# Side-chain changes in a minibinder against a HicB-like antitoxin

The target was a HicB-like antitoxin domain-containing protein from Clostridia, and the sequence used may be only one domain of it. The site covered a stretch of beta strand bearing methionine and tyrosine, a neighbouring helix rich in acidic residues, and part of a second helix.

Target sequence: MYESNYIFPAIIEYLGEKDYNVSFVDLNIMTYGQSLAEAFDMAEDALKLEIFDLYSDKLEIPKATDVKDITVKEGQTLILVKVKLMDILKEYDNKAVKKTLTIPSWLDKLGDEHKVNYSQILQEALKEKFKVN

Starting binder, 76 residues: MSEKEKAIAEIEQLLKEIDELFKQLDAEKDPKKRKDLLKQIRKRIHRIFKLIVAYNIDYSPYKPYFAKTWKVVASN

Here is the predicted structure of the unmutated complex.
Amino acid sequence: MYESNYIFPAIIEYLGEKDYNVSFVDLNIMTYGQSLAEAFDMAEDALKLEIFDLYSDKLEIPKATDVKDITVKEGQTLILVKVKLMDILKEYDNKAVKKTLTIPSWLDKLGDEHKVNYSQILQEALKEKFKVN
Amino acid sequence: MSEKEKAIAEIEQLLKEIDELFKQLDAEKDPKKRKDLLKQIRKRIHRIFKLIVAYNIDYSPYKPYFAKTWKVVASN
């Protein structure tokens, strides 16, 4: 359902007085920056947050419009913004959740005797299983 | 109240929440908690921009607020 990478076109338009407006073609979001460099950074941040919103609500993420189908007006710059879903989740989906689990009593006793942090062990095992940091 | 008026009211409420989060950020010394507060601020700013687009709201009145706020959020 969800891709590992997303690339969406955005349009940057200079509106004068340090106002670089950023609009996305396929998503109903905007942002802006006071410089071109800031506008690029804010475009990436806005896209990450929108993808995270859609992902969190289990909604479909729109298909990006092909660059050749986008008309760029005078004063506008087309950029392509790339984000990785795993980077988004690592940045924004860090809330701790409780998991109620059962394990064999001999493992529970062994863990207790060695004073292990069960949550940390579980997190390390999951990260290794899915090859994430 | 029209949908646009409801959206403007939500924007104003979100701005109040952002101001409160900045007060909490100013008092918070734990780097992890500071990072979480900044994320909460960024999520609210994102919601404001979504409302602006969805209801064709003129964002010009909010530019001075965002210019100051955005520098703090973007630099952290």
């Amino acid at each position: 359902m969800y891709e590992s990478n997303y690339i969406f076109p955005a349009i940057i338009e200079y509106l004068g007085e340090k106002d670089y407006n950023v609009s996305f073609v396929d998503l109903n979001i905007m942002t802006y920056g006071q410089s071109l460099a800031e506008a690029f950074d804010m475009a990436e941040d806005a896209l990450k947050l929108e993808i995270f919103d859609l992902y969190s609500d289990k909604l479909e993420i729109p298909k990006a419009t092909d660059v050749k189908d986008i008309t760029v007006k005078e004063g506008q710059t087309l950029i392509l913004v790339k984000v990785k879903l795993m980077d988004i989740l690592k940045e924004y989906d860090n809330k701790a959740v409780k998991k109620t689990l059962t394990i064999p009593s001999w493992l529970d006793k062994l863990g207790d005797e060695h004073k292990v942090n069960y949550s940390q062990i579980l997190q390390e095992a999951l990260k290794e299983k899915f090859k994430v940091n | 109240m029209s949908e646009k008026e409801k959206a403007i009211a939500e924007i104003e409420q979100l701005l109040k929440e952002i101001d409160e989060l900045f007060k909490q950020l100013d008092a918070e010394k734990d780097p992890k908690k500071r990072k979480d507060l900044l994320k909460q601020i960024r999520k609210r700013i994102h919601r404001i921009f979504k409302l602006i687009v969805a209801y064709n709201i003129d964002y010009s009145p909010y530019k001075p607020y965002f210019a100051k706020t955005w520098k703090v959020v973007a630099s952290n």

Every structure and binding effect described here was predicted by computation, not measured. The binder met the target through its second and third helices and the loop between them. Each variant was made from the best design so far, called the baseline, and compared with it.

1. The first variant had leucine in place of Lys43 and methionine in place of Lys50, both in helix 2. Lys43 had only grazed the target, while Lys50 had lain against target Ile29 and formed salt bridges with its Glu50 and Asp53. Adding these changes was predicted to make binding far weaker. No reliable binding arrangement emerged. Losing a positive charge opposite two carboxylates was a plausible cause, though the two changes were not separated.

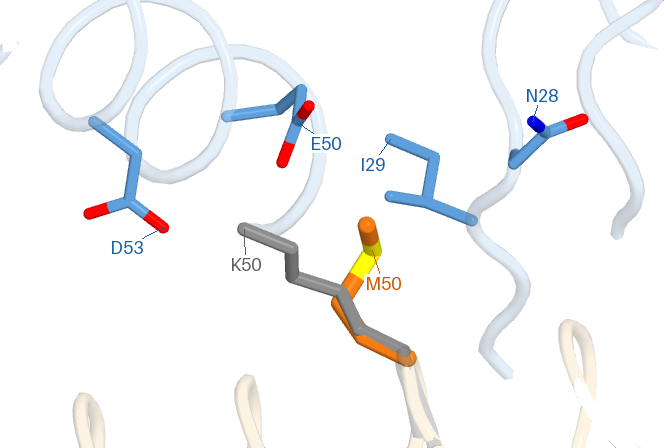
Methionine (orange) in place of Lys50 (gray) near target Ile29, Glu50 and Asp53 (blue), with the variant laid onto the baseline pose. Throughout, dashed lines are the polar contacts of just the one model drawn; the discussion ignores those that don't recur across predictions.

2. Asparagine went in place of Arg42 and methionine in place of His46. From helix 2, Arg42 had paired with target Asp45 and Glu91 and hydrogen-bonded to Tyr92. His46 had nestled among target Ile29, Ala46, Leu49 and Glu50, hydrogen-bonding to the last. Against the baseline, predicted binding was far weaker. The binder again could not be placed with confidence, probably because one or both sets of polar contacts had anchored it.

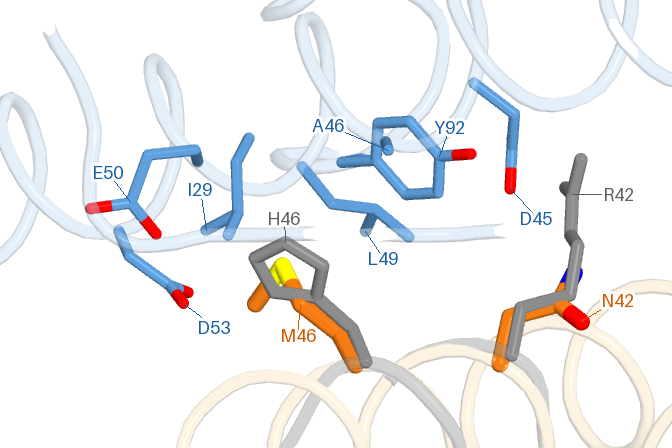
Asparagine in place of Arg42 and methionine in place of His46, laid onto the baseline pose near target Asp45, Glu50 and Tyr92.

3. Helix 3 received histidine in place of Trp70, which had rested on target Met42, and leucine in place of Ala74, which had no lasting contact. According to the structural model, the pair left binding essentially unaffected. His70 touched target Tyr32 and Met42 and hydrogen-bonded to Glu38, and Leu74 reached target Glu38 and Asp41. Binder Ala67 lost its backbone hydrogen bond to target Tyr32, so gains and losses may have cancelled.

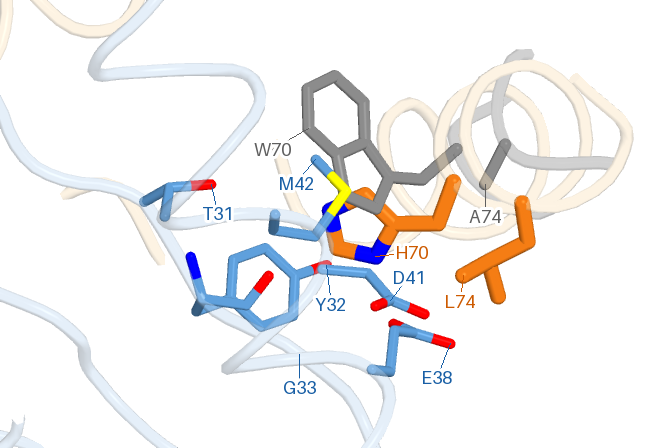
Histidine in place of Trp70 and leucine in place of Ala74, with target Tyr32, Glu38, Asp41 and Met42.

4. Proline went in place of Ile52, a helix 2 residue that had brushed target Met30. This variant's modelled grip was looser than before. The proline did settle against Met30, but binder His46 and Lys63 each lost a hydrogen bond, and Phe66 came away from target Tyr32. Proline lacks the amide hydrogen a helix needs, and the resulting distortion probably spread across the interface.

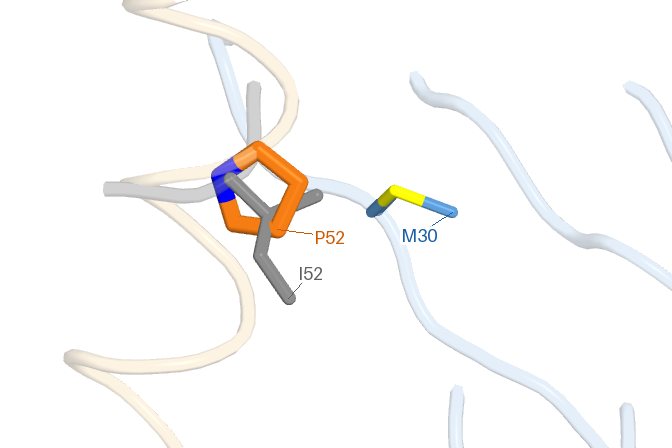
Proline in place of Ile52, beside target Met30.

5. This variant carried asparagine in place of Phe49 in helix 2 and glycine in place of Lys63 in helix 3. The ring had covered target Met30, Thr31 and Tyr32, and the lysine had made a salt bridge to target Asp19 and a backbone hydrogen bond to Tyr32. With both changes, computed binding was weaker than for the baseline. Asn49 held only Met30, hydrogen-bonding to its backbone, and Gly63 made no stable contact. Reduced coverage of the strands or a more flexible helix could have been responsible.

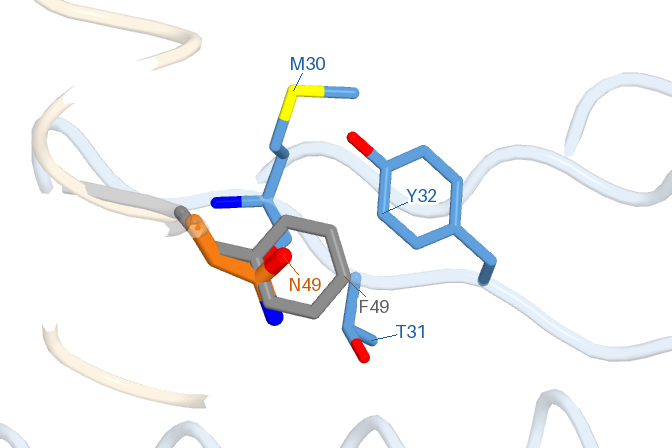
Asparagine in place of Phe49, with target Met30, Thr31 and Tyr32.

6. Serine went in place of Lys50, the partner of target Glu50 and Asp53, and glycine in place of Tyr59, a loop residue that had touched target Met30 and hydrogen-bonded to Asn21. Together they were expected to make binding far weaker. Neither new residue held the target firmly, the binder shifted, and its His46 lost both hydrogen bonds to target Glu50. The missing Lys50 salt bridges were again suspect, although a looser loop may have contributed.

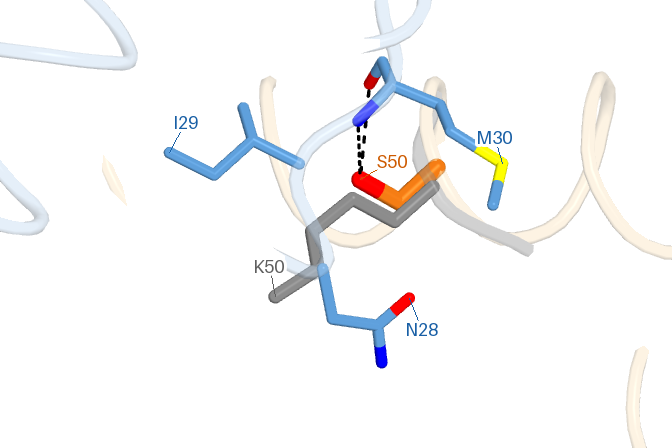
Serine in place of Lys50 near target Asn28, Ile29 and Met30, with the baseline binder laid onto the new pose.

7. Tryptophan went in place of Lys43, which had skimmed target Leu49, Phe52 and Tyr92. Compared with the baseline, predicted binding was equivalent. The large ring made only glancing contact with target Asp53, suggesting that this position lay at the rim of the site, where bulk added little.

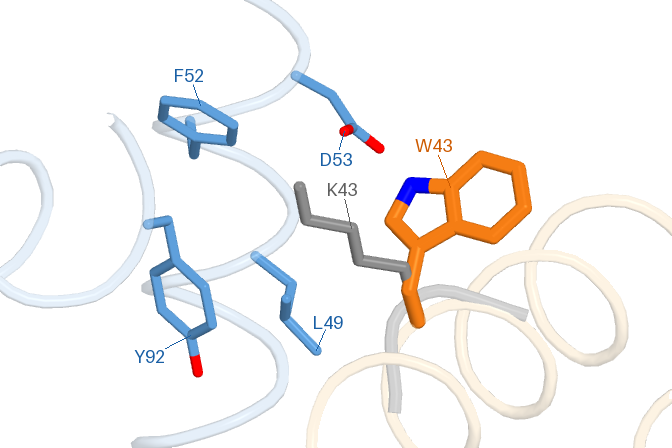
Tryptophan in place of Lys43, with target Leu49, Phe52, Asp53 and Tyr92.

8. Tyrosine went in place of Lys63, which had engaged target Asp19 and Tyr32. In the model, this decreased binding. The new ring leaned on Tyr32 and hydrogen-bonded to target Gln34, but the salt bridge was gone and binder Tyr59 lost its hydrogen bond to target Asn21. A bulky ring may have disturbed the neighbouring contacts, so charge alone need not have been the cause.

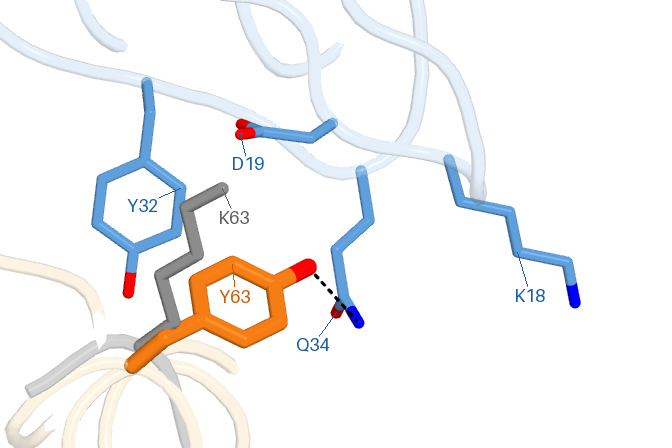
Tyrosine in place of Lys63, with target Asp19, Tyr32 and Gln34.

9. Isoleucine went in place of Lys39 in helix 2, which had lain against target Glu91 and Tyr92 and hydrogen-bonded to the Glu91 backbone. The variant's predicted grip was tighter than before, and it became the baseline. Ile39 kept only the contact with Tyr92. A compact hydrophobic group probably suited that ring better than a flexible lysine, whose hydrogen bond had to compete with water.

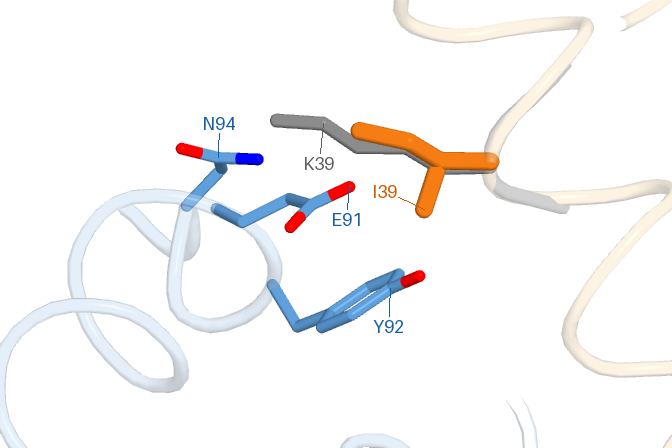
Isoleucine in place of Lys39, with target Glu91, Tyr92 and Asn94.

10. Threonine went in place of Phe49 and proline in place of Tyr59. In this baseline, Phe49 had covered target Met30 and Thr31, while Tyr59 had touched target Met30 and Tyr32 and hydrogen-bonded to Asp19 and Asn21. With the pair in place, modelled binding was stronger, and both were carried forward. The smaller residues each still met Met30, binder Phe66 spread onto target Met30 and Thr31, and Lys63 gained a hydrogen bond to target Asn21. Removing the rings may have let helix 3 settle closer, and proline may have stiffened the loop, but neither change was tested alone.

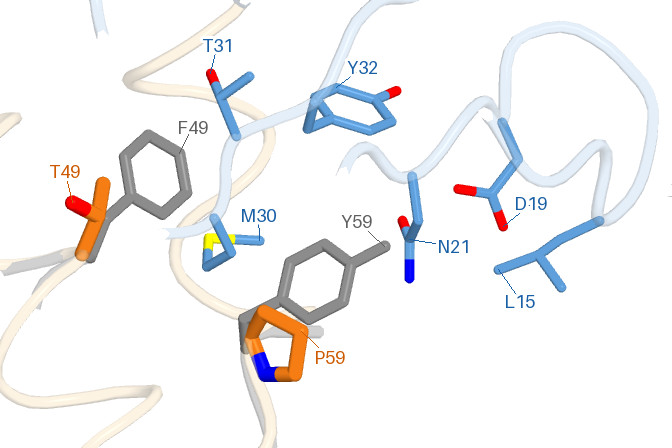
Threonine in place of Phe49 and proline in place of Tyr59, with target Asp19, Asn21, Met30, Thr31 and Tyr32.

11. Asparagine went in place of Lys43 at the rim, and valine in place of Phe66, which had reached from helix 3 across target Met30, Thr31, Tyr32 and Met42. Adding both was predicted to weaken binding greatly. Asn43 just brushed target Leu49, Val66 had no lasting contact, and binder Pro59 lost target Met30. Valine was probably too short to reach this patch, though a cost from the asparagine could not be excluded.

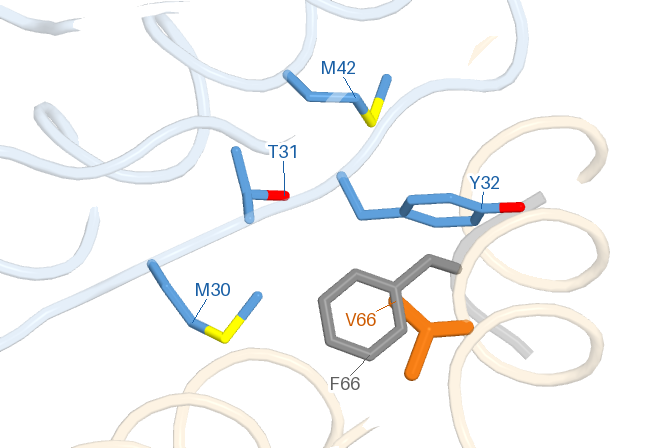
Valine in place of Phe66, with target Met30, Thr31, Tyr32 and Met42.

12. Asparagine went in place of Ser60, which had sat at the start of helix 3 without a regular partner on the target. Against the baseline, computed binding was equivalent. Asn60 also stayed clear of the target, so exchanging one small polar residue for another presumably mattered little.

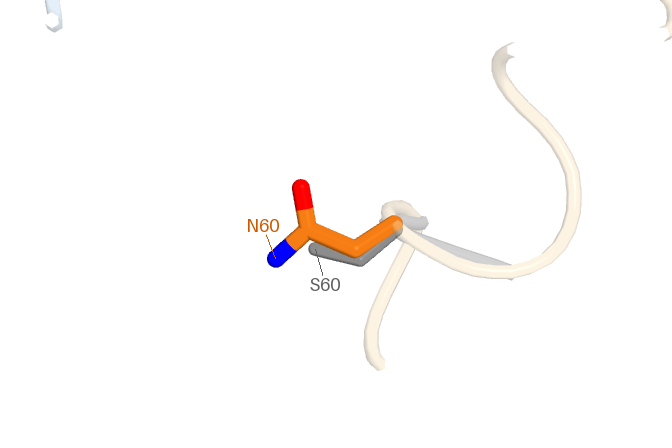
Asparagine in place of Ser60, with no target residue near enough to draw.

13. Arginine went in place of Lys43, which had lightly touched target Leu49, Phe52 and Tyr92. According to the model, binding was essentially unaffected. Arg43 lay against Phe52 and formed a salt bridge with target Asp53. These contacts brought no evident benefit, perhaps because binder Lys50 already paired with that carboxylate.

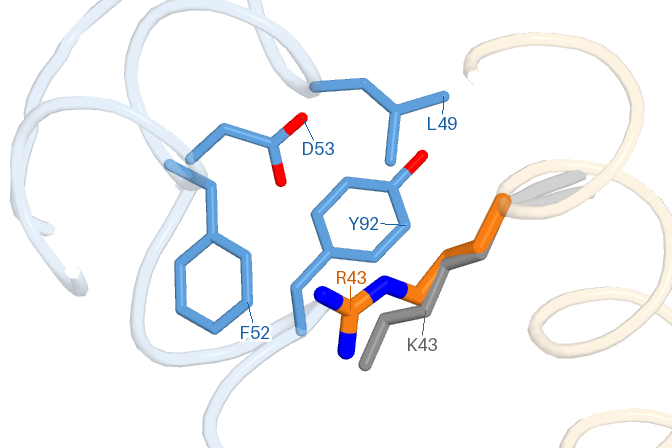
Arginine in place of Lys43, with target Leu49, Phe52, Asp53 and Tyr92.

14. Methionine alone went in place of His46, which had fitted among target Ile29, Ala46 and Leu49 and hydrogen-bonded to both the side chain and backbone of target Glu50. This variant's predicted grip was far looser than before. Met46 retained the three hydrophobic neighbours but lost Glu50, and binder Phe66 and Trp70 also shed contacts. Filling the space was apparently insufficient without the imidazole's hydrogen bonds.

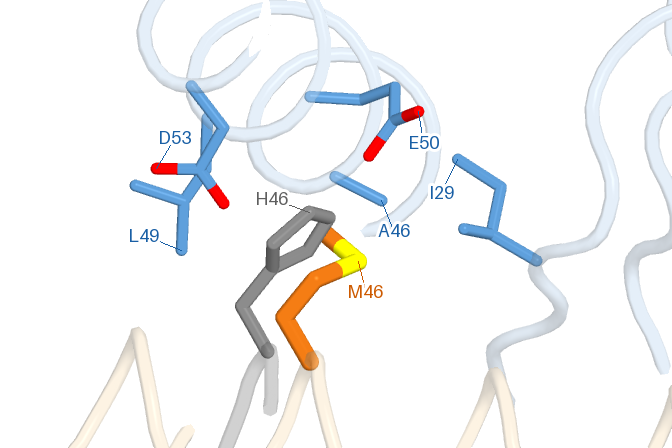
Methionine in place of His46, with target Ile29, Ala46, Leu49 and Glu50.

15. Glycine went in place of Arg42, the partner of target Asp45, Glu91 and Tyr92, and arginine in place of Phe66, which had covered target Met30, Thr31, Tyr32 and Met42. With these changes, computed binding was far weaker than for the baseline. The binder adopted a different pose, in which both new residues scarcely reached the target. Lost salt bridges, a destabilized helix or a charge facing a hydrophobic patch could each have contributed.

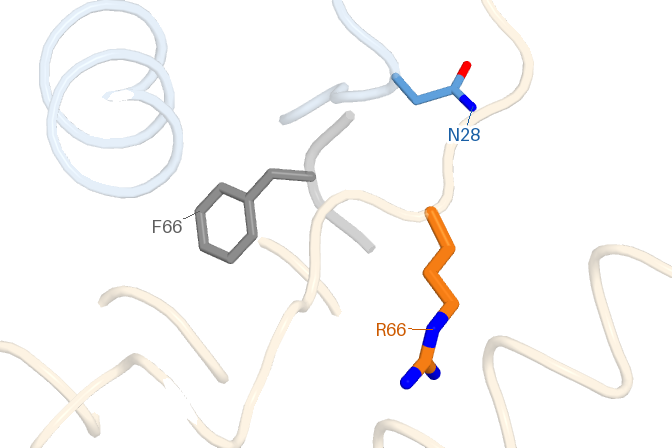
Arginine in place of Phe66 near target Asn28, with the baseline binder laid onto the new pose.

16. Glycine went in place of Leu38, a helix 2 residue with no persistent target contact. This change was predicted to make binding tighter, and it joined the baseline. Gly38 made no stable contact either, but binder Ile52 now met target Met30, and Trp70 and Val73 rested on target Asp41. The helices may have adjusted slightly, but no contact at position 38 explained the gain.

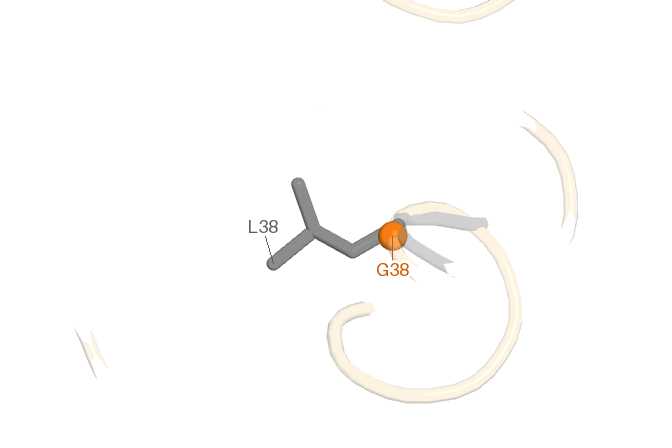
Glycine in place of Leu38, with no target residue near enough to draw.

17. Asparagine went in place of Lys63, which had paired with target Asp19, hydrogen-bonded to Asn21 and leaned on Tyr32. Relative to the baseline, predicted binding was equivalent. Asn63 kept only the Tyr32 contact, which suggested that the salt bridge was dispensable in this setting.

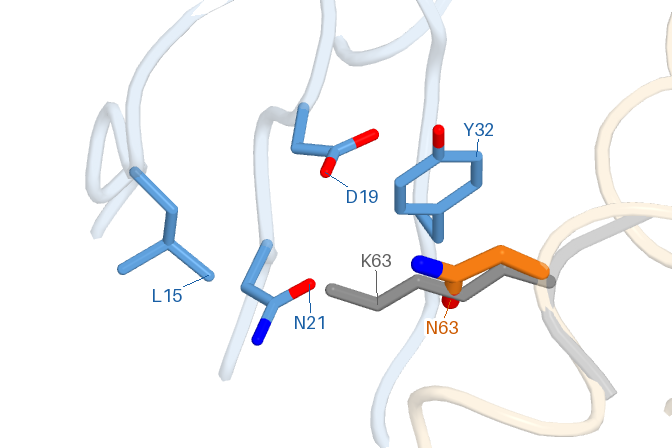
Asparagine in place of Lys63, with target Asp19, Asn21 and Tyr32.

18. Isoleucine went in place of Phe66, whose ring had spanned target Met30, Thr31, Tyr32 and Met42. In the structural model, binding stayed about the same. Ile66 held only Tyr32, and binder Ile52 and Pro59 lost Met30. Meanwhile, binder Thr49 gained a hydrogen bond to the Met30 backbone and Ala67 met Tyr32. An aromatic ring therefore seemed unnecessary here, provided a hydrophobic side chain still reached the target.

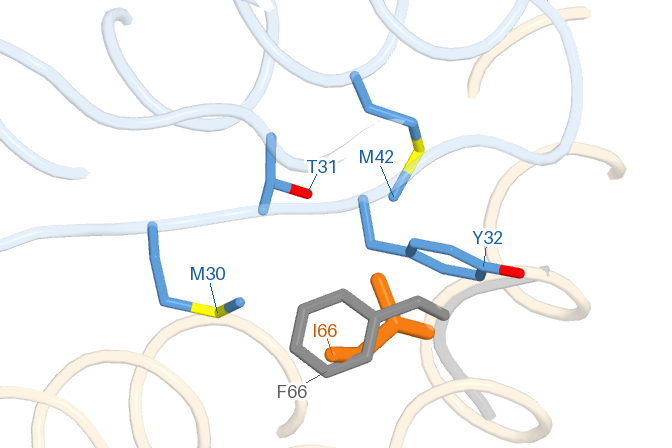
Isoleucine in place of Phe66, with target Met30, Thr31, Tyr32 and Met42.

The best design was variant 16, with glycine in place of Leu38, isoleucine in place of Lys39, threonine in place of Phe49 and proline in place of Tyr59. It was predicted to bind far better than the start, and its interface was modelled with confidence.

Final sequence: MSEKEKAIAEIEQLLKEIDELFKQLDAEKDPKKRKDLGIQIRKRIHRITKLIVAYNIDPSPYKPYFAKTWKVVASN

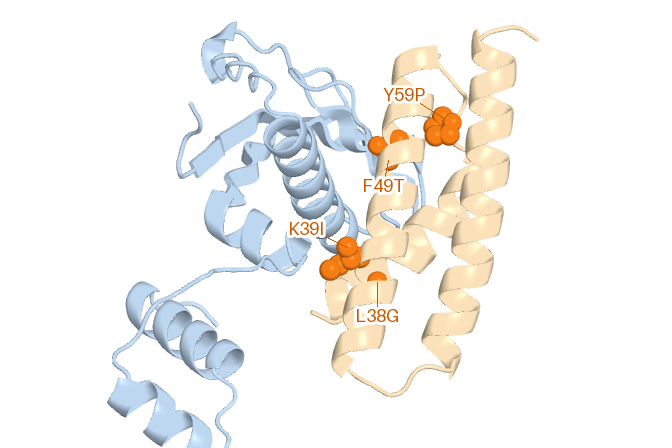
The final complex, with the target pale blue, the binder pale orange and the side chains that differ from the start as orange spheres.

The predictions favored a binder whose second helix met the target's acidic face with basic and hydrogen-bonding side chains. The clearest case was binder His46, bonded to target Glu50. On either side, Arg42 paired with target Asp45 and Glu91, and Lys50 with target Glu50 and Asp53. Both looked important, although each was only changed alongside another residue.

Around that polar core, the predictions favored hydrophobic contact: isoleucine at binder position 39 against target Tyr92, and phenylalanine or isoleucine at 66 against target Tyr32. Over target Met30, threonine at 49 and proline at 59 together did better than two aromatic rings. Binder Trp70 and Val73 covered target Asp41 and Met42, and glycine at 38 apparently helped indirectly. Position 43 accepted arginine or tryptophan, and positions 60 and 63 accepted asparagine, all without predicted gain.

The changes to avoid, by these predictions, were methionine at 46, proline within the helix at 52 and tyrosine at 63. Paired changes also argued against giving up Arg42 or Lys50, putting valine or arginine at 66, or combining asparagine at 49 with glycine at 63.